Antibody Fv variants against a transposase helix-turn-helix domain

This site mixes charged side chains with small nonpolar patches, so a binder must fit the hydrocarbon while compensating for the water it strips from polar groups. The target is an IS30-like transposase helix-turn-helix domain-containing protein from Eubacteriales. All structures and binding effects here are computed, and none is measured experimentally.

Target sequence: MIKILYEHRKIIEEMYNSQVPLSRIAARINVARNTLYKELKRGGVTKPSDLYSADLAQENTVIRQIKRCRFHQIKTGLSEHLTMG

Starting Fv: VH: QVQLVQSGAEVKKPGSSVKVSCKASGYTFTSYDMSWVRQAPGQGLEYLGYIVVLLGEPNYNDKFKGRVTITADKSTSTAYMELSSLRSEDTAVYYCARTNTRGSDGSMDVWGQGTMVTVSS VL: DVVMTQSPLSLPVTLGQPASISCRSSQSVEDENGQSYLYWFQQRPGQSPRRLIYKVSNRDSGVPDRFSGSGSGTDFTLKISRVEAEDVGVYYCMQDQLKPYTFGQGTKLEIK

Computed backbone of the complex, before any changes:
């Protein structure tokens, strides 16, 4: 499984913030350990004492998708900005 | 009260299928996993698999993977285990058991009453 | 599969005396932090199993303090300090660190 849904994030939040080892979390939701590492950063974990937030991770994913969409629209709009009449 | 109530006893012929239900109450169904375990008469406990209820994602003991299907219905707070191609060796009491995921990863903290499945010709 | 081996398989005990049940796993059931995922269940005659101990030594709510668990790595023990009549039944160890989850073969405790 590659795509992390909000429901996965709620499981991560409960388990990680309860100090469940990363290997058990990864096994429970069937993701690679590297995927889990990246997800923890999206949820606000930058040092061992930080708590993971499912809502923050979800928000950061949405913000990144919006930026990609806006960048694509800018590129498409610029290439269609050809003729002046 | 946390409670798991299973469907009633079944008598089945070889080659058929059985589907056992496990209705949960007294807790948030989607916050826990549900495991299935069986016990042949006079024998020990044997693990079949579990489902991550929130995700609808099952995980099976490979010994049974081709014959067992584990599902959950969130709207009725009910988990199901279906075993197909039944043989006499499948005669057993089938249990559902809840896994506590909060803080400590506790497997099988609450058990259902068991469902006797008898497979005979 | 991780094989869980219990000893003894039959355990007759005099009321009020201690009892000890051994469980050995064929592989380590520890996570990366050294925590073992070893559980003990009690099944009284005619009843569903009941969890007694989780993660080696933690008693579930309502379990009498005469029950205790210990061990690490591959060797684990359930002790009953003073056996009571209500302790009659079959005791199983189980691990959920490695898939599939596996149980020991059970230890039948009975009163002499």
């Amino acid at each position: 499984m590659i795509k992390i849904l909000y429901e996965h994030r709620k499981i991560i939040e409960e388990m990680y913030n309860s100090q469940v080892p990363l290997s058990r979390i990864a096994a429970r939701i069937n993701v690679a350990r590297n995927t889990l590492y990246k997800e923890l950063k999206r949820g606000g974990v930058t040092k061992p004492s930080d708590l993971y937030s499912a809502d923050l991770a979800q928000e950061n994913t949405v913000i990144r998708q919006i930026k990609r969409c806006r960048f694509h629209q800018i590129k498409t709009g610029l290439s269609e900005h050809l003729t002046m009449g | 009260q946390v409670q798991l109530v299973q469907s009633g006893a079944e008598v089945k012929k070889p080659g058929s299928s059985v589907k056992v239900s496990c209705k949960a109450s007294g807790y948030t169904f989607t916050s826990y996993d549900m495991s299935w375990v069986r016990q042949a008469p006079g024998q020990g406990l044997e693990y079949l698999g579990y489902i991550v209820v929130l995700l609808g994602e099952p995980n099976y003991n490979d010994k049974f993977k081709g014959r067992v299907t584990i599902t959950a219905d969130k709207s009725t707070s009910t988990a199901y285990m279906e075993l197909s191609s039944l043989r006499s060796e499948d005669t057993a009491v089938y249990y559902c058991a809840r896994t506590n995921t909060r803080g400590s990863d506790g497997s099988m903290d609450v058990w259902g009453q068991g469902t006797m499945v008898t497979v005979s010709s | 599969d991780v094989v869980m081996t219990q000893s003894p398989l039959s355990l007759p005990v005099t009321l009020g005396q201690p009892a000890s049940i051994s469980c050995r796993s064929s592989q380590s059931v520890e996570d990366e932090n050294g925590q073992s995922y070893l559980y003990w269940f009690q099944q009284r005659p005619g009843q569903s199993p009941r969890r007694l101990i989780y993660k080696v030594s933690n008693r579930d709510s309502g379990v009498p303090d005469r029950f205790s668990g210990s061990g690490s790595g591959t060797d684990f023990t359930l002790k009953i300090s003073r056996v009571e009549a209500e302790d009659v039944g079959v005791y199983y160890c189980m691990q959920d660190q490695l898939k599939p989850y596996t149980f020991g073969q059970g230890t039948k405790l009975e009163i002499k």

Numbering is sequential along each chain. Each mutant is compared with the parent sequence, the best design so far, and its changes are dropped unless stated otherwise.

The first mutant combines heavy-chain p.Gly103Arg + light-chain p.Tyr37Phe. The glycine grazes target Ser18 and Val20, and the tyrosine lies against target Arg24. It is predicted to bind far worse, with no reliable bound arrangement. Crowding by arginine or loss of the tyrosine hydroxyl could be responsible.

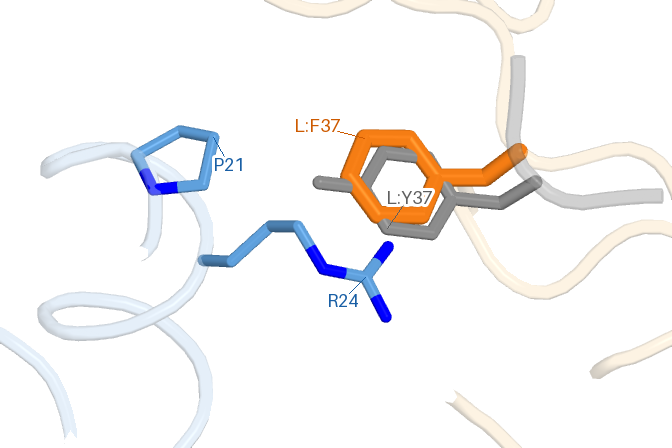
Light-chain p.Tyr37Phe near target Pro21 and Arg24, with the old side chain gray, the new one orange and target residues blue. Dashes in these pictures mark polar contacts in a single prediction; the text follows the consensus of the predictions, so the two can differ.

Heavy-chain p.Leu55Ile alters a CDR-H2 leucine resting on helical target residues Glu7, His8 and Ile11. The mutant outperforms in silico and becomes the parent sequence. Isoleucine keeps the Glu7 and Ile11 contacts, while heavy-chain Leu54 leaves Glu7. Light-chain Glu32 gains a salt bridge to target Arg33, and light-chain Gln97 a hydrogen bond to target Ser23. Branching nearer the backbone may seat the whole Fv better.

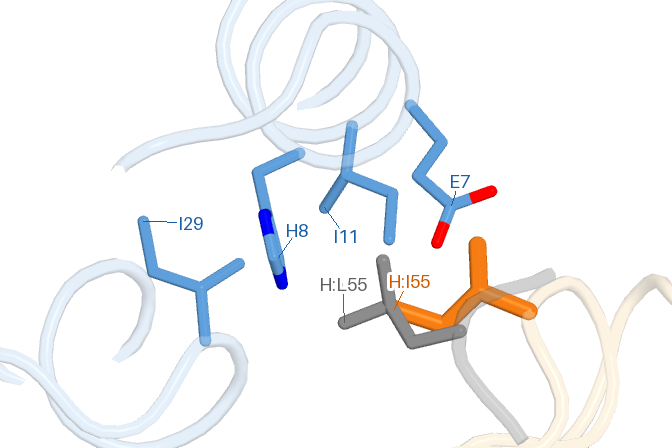
Heavy-chain p.Leu55Ile with target Glu7, His8 and Ile11.

In heavy-chain p.Glu57Arg + light-chain p.Tyr37Ser, the original glutamate hydrogen-bonds to target His8 and the tyrosine contacts target Arg24. The pair is predicted to be severely damaging. No dependable complex emerges, perhaps because serine lacks the ring's packing surface or arginine suits histidine poorly.

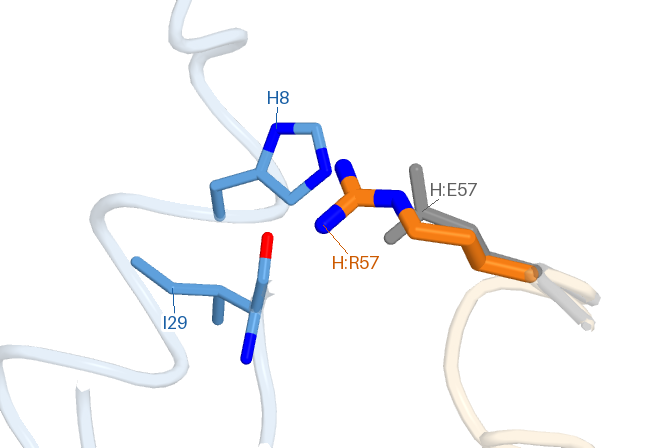
Heavy-chain p.Glu57Arg overlaid on the parent pose, near target His8 and Ile29.

Heavy-chain p.Ser104Gly + light-chain p.Asp96Asn replaces a serine skimming target Val20 and Pro21, and an aspartate holding target Arg24 by a salt bridge and a backbone hydrogen bond. Predicted binding is much worse, and placement is uncertain. A looser CDR-H3 or the missing charge might explain it.

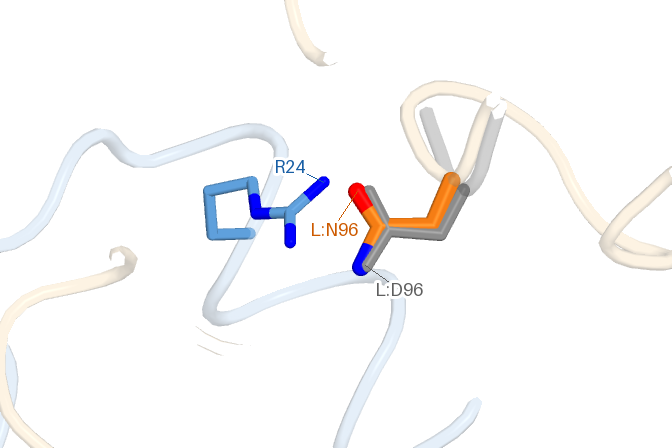
Light-chain p.Asp96Asn on the parent pose, beside target Arg24.

Heavy-chain p.Glu57Asn + light-chain p.Asp96Glu changes the partners of target His8 and Arg24, respectively. It underperforms greatly in silico. The new glutamate preserves the Arg24 interactions, while asparagine trades His8 for the backbone of target Ile29. Asparagine may be too short to reach His8, although strain from the longer light-chain acid is also possible.

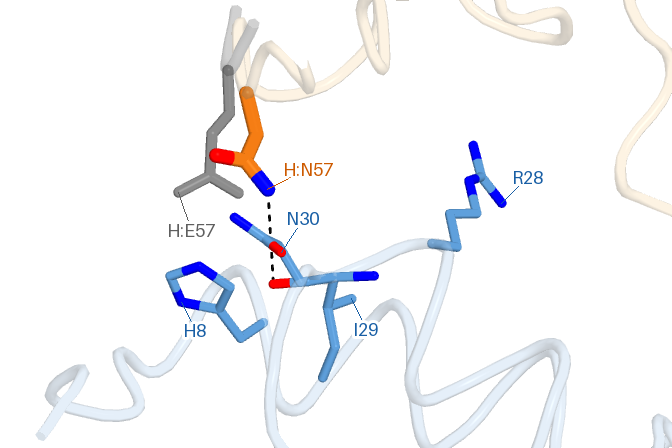
Heavy-chain p.Glu57Asn with target His8 and Ile29.

Next is heavy-chain p.Asp33Gln + light-chain p.Lys99Trp. The aspartate forms a salt bridge with target Arg28; the lysine touches target Ala27 and hydrogen-bonds to its backbone. This mutant is predicted to bind far worse and cannot be placed confidently. Lost charge pairing and tryptophan's bulk are both plausible causes.

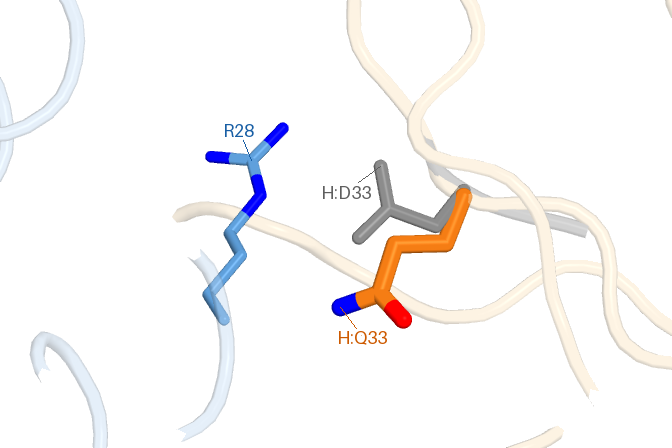
Heavy-chain p.Asp33Gln on the parent pose, beside target Arg28.

Heavy-chain p.Ile55Gln + light-chain p.Lys99Asn puts amides where isoleucine meets target Glu7 and Ile11 and lysine meets target Ala27. The combination is predicted to be highly damaging, leaving the interface unresolved. Glutamine may be too polar for its patch, or asparagine too short for the Ala27 backbone.

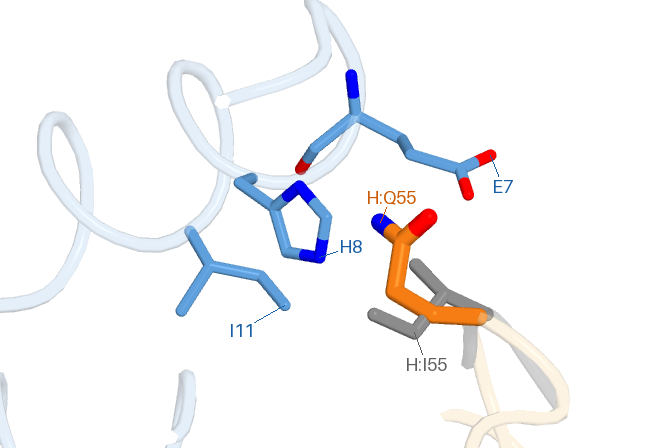
Heavy-chain p.Ile55Gln on the parent pose, near target Glu7, His8 and Ile11.

Light-chain p.Asp96Asn alone neutralizes the CDR-L3 aspartate paired with target Arg24. It underperforms by a wide margin in silico, without a trustworthy pose. Since the side chain's shape hardly changes, this parent sequence appears to depend on the charge.

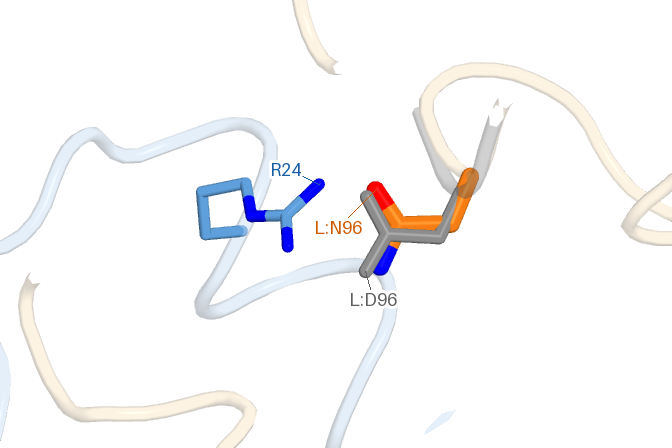
Light-chain p.Asp96Asn and target Arg24, shown on the parent pose.

Heavy-chain p.Asp33Arg reverses the CDR-H1 charge facing target Arg28. It is predicted to bind much worse. The Fv adopts a different pose, with the new arginine against target Gln19 and hydrogen-bonded to the target Ser18 backbone. Repulsion from Arg28 probably disfavors the original arrangement.

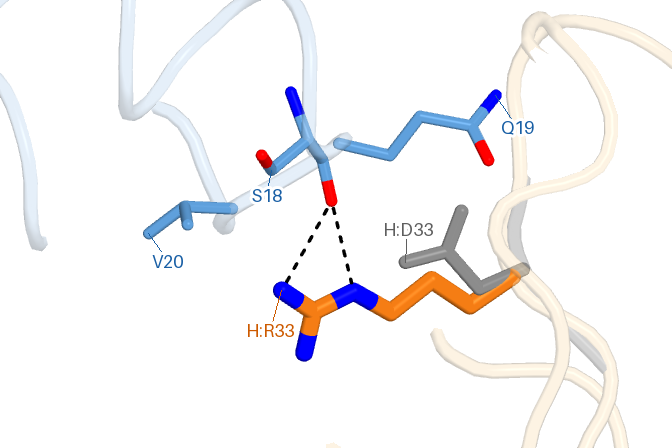
Heavy-chain p.Asp33Arg near target Ser18, Gln19 and Val20, with the parent overlaid on the mutant pose.

Light-chain p.Glu32Met replaces a CDR-L1 glutamate that contacts target Pro21 and Leu22, hydrogen-bonds to the Leu22 and Ser23 backbone and Ser23 side chain, and pairs with target Arg33. The change is predicted to be very damaging, and no credible complex results. Methionine has similar reach but presumably cannot replace the carboxylate's polar network.

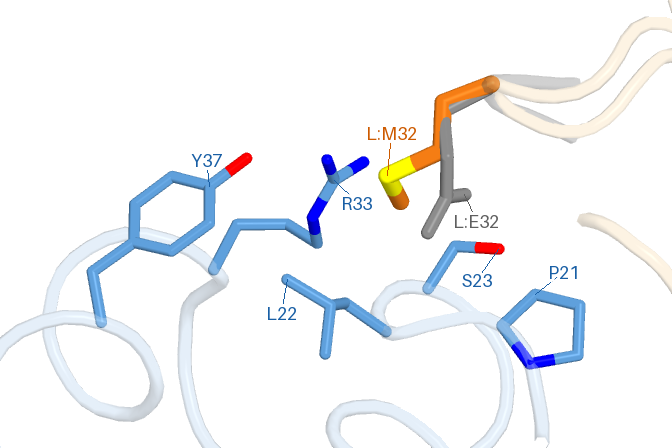
Light-chain p.Glu32Met on the parent pose, near target Pro21, Leu22, Ser23 and Arg33.

Heavy-chain p.Glu57Gln + p.Arg102Lys alters the glutamate bonded to target His8 and the CDR-H3 arginine paired with target Glu14. The mutant is predicted to bind far better, and both changes enter the parent sequence. Glutamine keeps His8 and adds a hydrogen bond to the target Ile29 backbone, while lysine retains the packing and salt bridge at Glu14. Heavy-chain Tyr50 gains a bond to the target Arg28 backbone. An amide that both donates and accepts hydrogen bonds may help, but neither change is isolated.

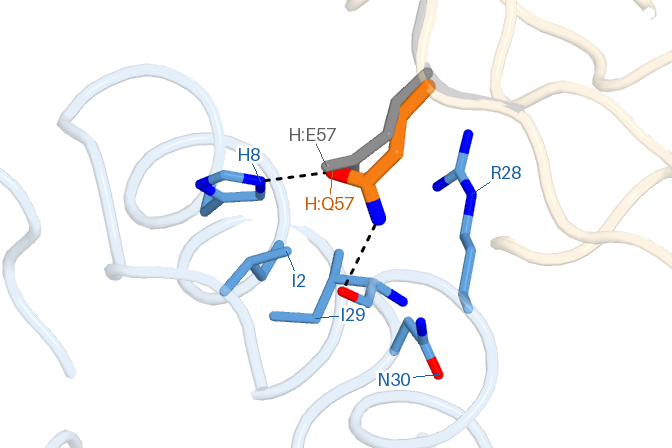
Heavy-chain p.Glu57Gln with target His8, Arg28 and Ile29.

Light-chain p.Asp31Arg + p.Glu32Asn replaces neighboring acids lying against target Pro21, the second also hydrogen-bonded to target Leu22 and Ser23. It underperforms severely in silico, with no reliable placement. A more positive loop may be ill suited to these backbone amides and the nearby target arginines.

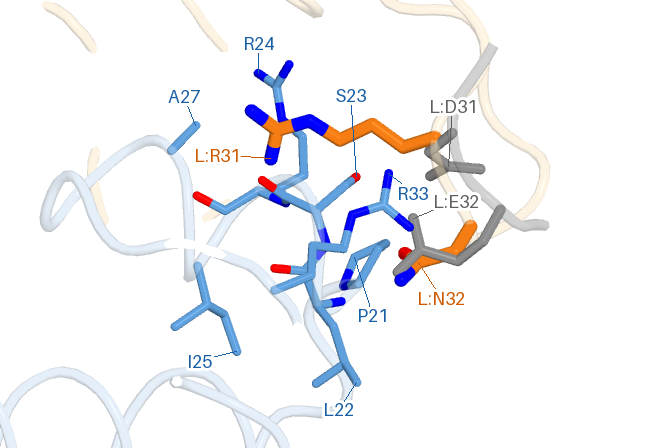
Light-chain p.Asp31Arg + p.Glu32Asn on the parent pose, near target Pro21, Leu22, Ser23 and Arg33.

Light-chain p.Asp96Asn is now made in the current parent sequence, where the aspartate still pairs with target Arg24. It is predicted to be tolerated, with essentially unchanged standing, and is not kept. Asparagine preserves the backbone bond and hydrogen-bonds to Arg24 in place of the salt bridge, while heavy-chain Ser104 gains contact with that arginine. The intervening heavy-chain changes may supply enough support to make this charge dispensable.

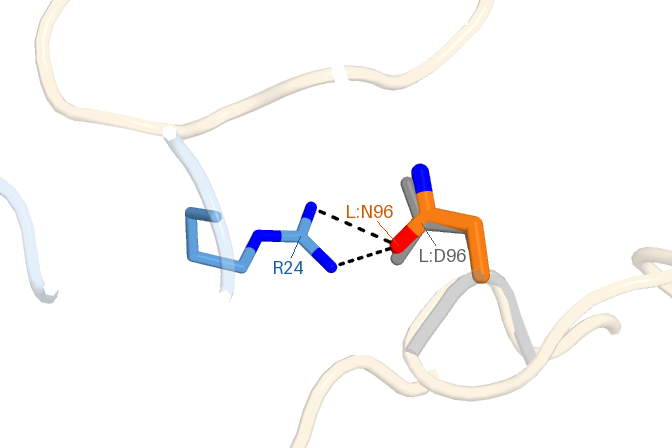
Light-chain p.Asp96Asn with target Arg24.

Heavy-chain p.Ile55Leu + light-chain p.Tyr37Asp changes the isoleucine against target Glu7 and Ile11 and the ring against target Arg24. Predicted binding is far worse, with no well-defined pose. Leucine was compatible with the starting complex, so suspicion falls more on losing the ring, though both may contribute.

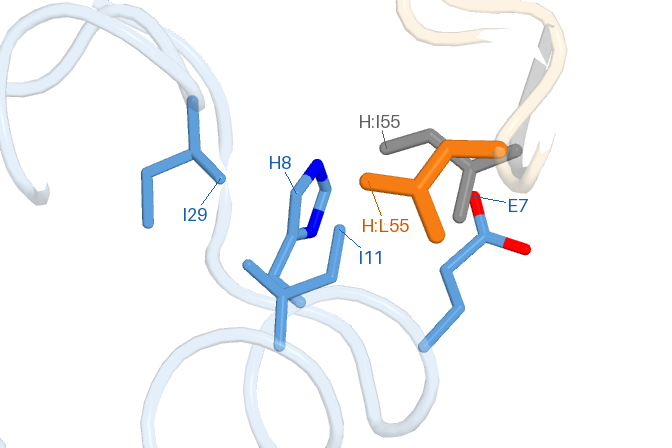
Heavy-chain p.Ile55Leu on the parent pose, near target Glu7, His8 and Ile11.

Heavy-chain p.Val52Ala trims a CDR-H2 side chain that presses against target Arg28. It is predicted to be strongly damaging, and the bound geometry becomes uncertain. Valine's methyl groups probably support the arginine in a way alanine cannot.

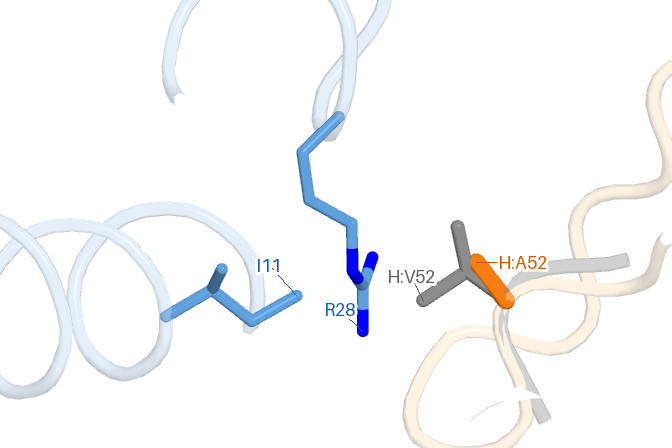
Heavy-chain p.Val52Ala with target Ile11 and Arg28.

Heavy-chain p.Tyr50Phe + p.Leu54Val replaces a tyrosine hydrogen-bonded to the backbone of target Ala27 and Arg28, and a leucine only brushing target Ile11. The pair is predicted to be advantageous and joins the parent sequence. Phenylalanine lies against Arg28 and valine against Ile11. Closer nonpolar fit at either position may outweigh the lost hydrogen bonds.

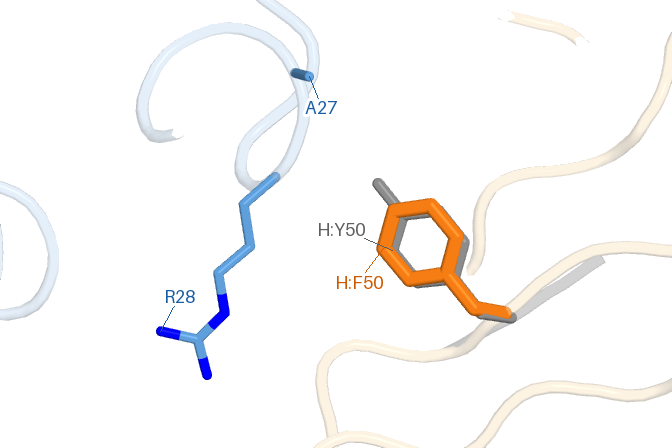
Heavy-chain p.Tyr50Phe with target Ala27 and Arg28.

Heavy-chain p.Phe50Tyr + light-chain p.Gln97Glu alters the ring on target Arg28 and a glutamine hydrogen-bonded to target Ser23 and Arg24. It underperforms in silico. Tyrosine exchanges its packing for a bond to the target Ala27 backbone, glutamate keeps Ser23 and forms a salt bridge with Arg24, and heavy-chain Asn59 bonds to target Asn30. These polar gains may not repay the lost packing or the cost of burying a charge.

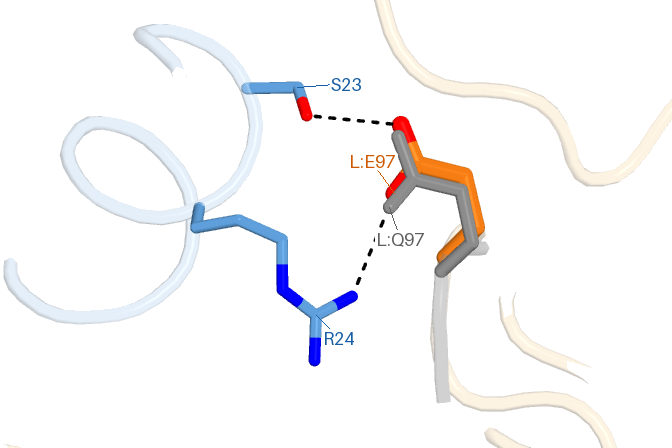
Light-chain p.Gln97Glu with target Ser23 and Arg24.

Light-chain p.Asn33Asp adds charge at a position that scarcely reaches target Pro21. The mutant is predicted to bind worse. That contact stays marginal and light-chain Glu32 gains packing against target Ser23, so the contacts do not explain the result.

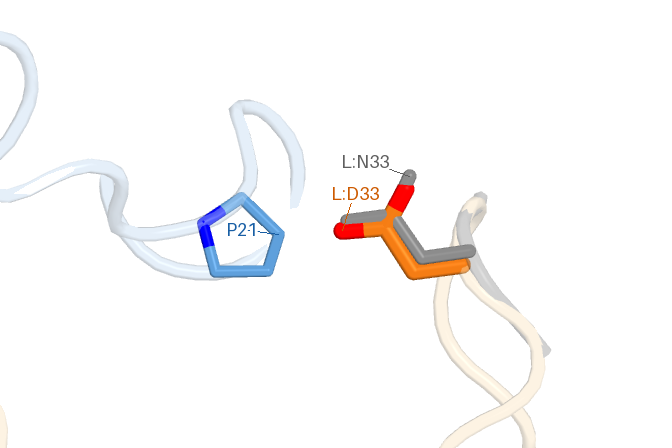
Light-chain p.Asn33Asp with target Pro21.

The best design overall carries heavy-chain p.Tyr50Phe + p.Leu54Val + p.Leu55Ile + p.Glu57Gln + p.Arg102Lys with the original light chain. It is predicted to bind far better than the start, through a confidently modelled interface.

Final Fv: VH: QVQLVQSGAEVKKPGSSVKVSCKASGYTFTSYDMSWVRQAPGQGLEYLGFIVVVIGQPNYNDKFKGRVTITADKSTSTAYMELSSLRSEDTAVYYCARTNTKGSDGSMDVWGQGTMVTVSS VL: DVVMTQSPLSLPVTLGQPASISCRSSQSVEDENGQSYLYWFQQRPGQSPRRLIYKVSNRDSGVPDRFSGSGSGTDFTLKISRVEAEDVGVYYCMQDQLKPYTFGQGTKLEIK

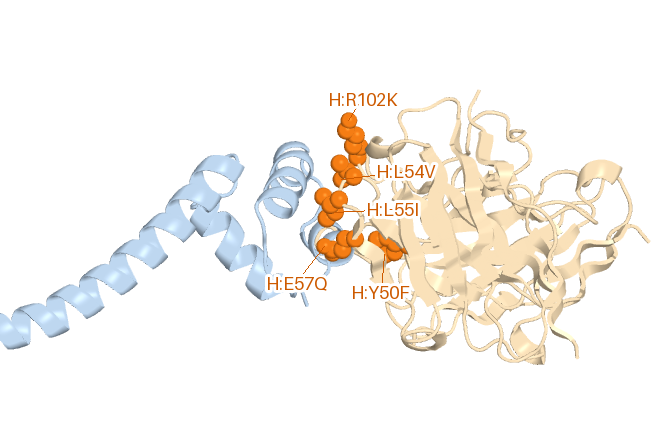
The final complex, with the target pale blue, the binder pale orange and side chains differing from the start as orange spheres.

The predictions favor surrounding the target's arginines with both complementary charge and nonpolar surface. Target Arg28 takes an acid at heavy-chain 33 and packing from heavy-chain Phe50, Val52 and Thr101. Target Arg24 takes the ring of light-chain Tyr37 and polar bonds from light-chain Gln97 and Asp96, where asparagine is tolerated only in the later background tested. Beta-branched heavy-chain Val54 and Ile55 cover target Ile11, heavy-chain Gln57 spans target His8 and Ile29, and a positive side chain at heavy-chain 102 meets target Glu14. The light-chain Glu32 carboxylate engages target Leu22, Ser23 and Arg33, while light-chain Lys99 reaches the target Ala27 backbone.

The predictions argue against reversing the charge of heavy-chain Asp33, shrinking heavy-chain Val52, making light-chain Glu32 nonpolar or adding an acid at light-chain 33. Replacing light-chain Tyr37 or Lys99 also looks risky, although that evidence comes only from paired changes.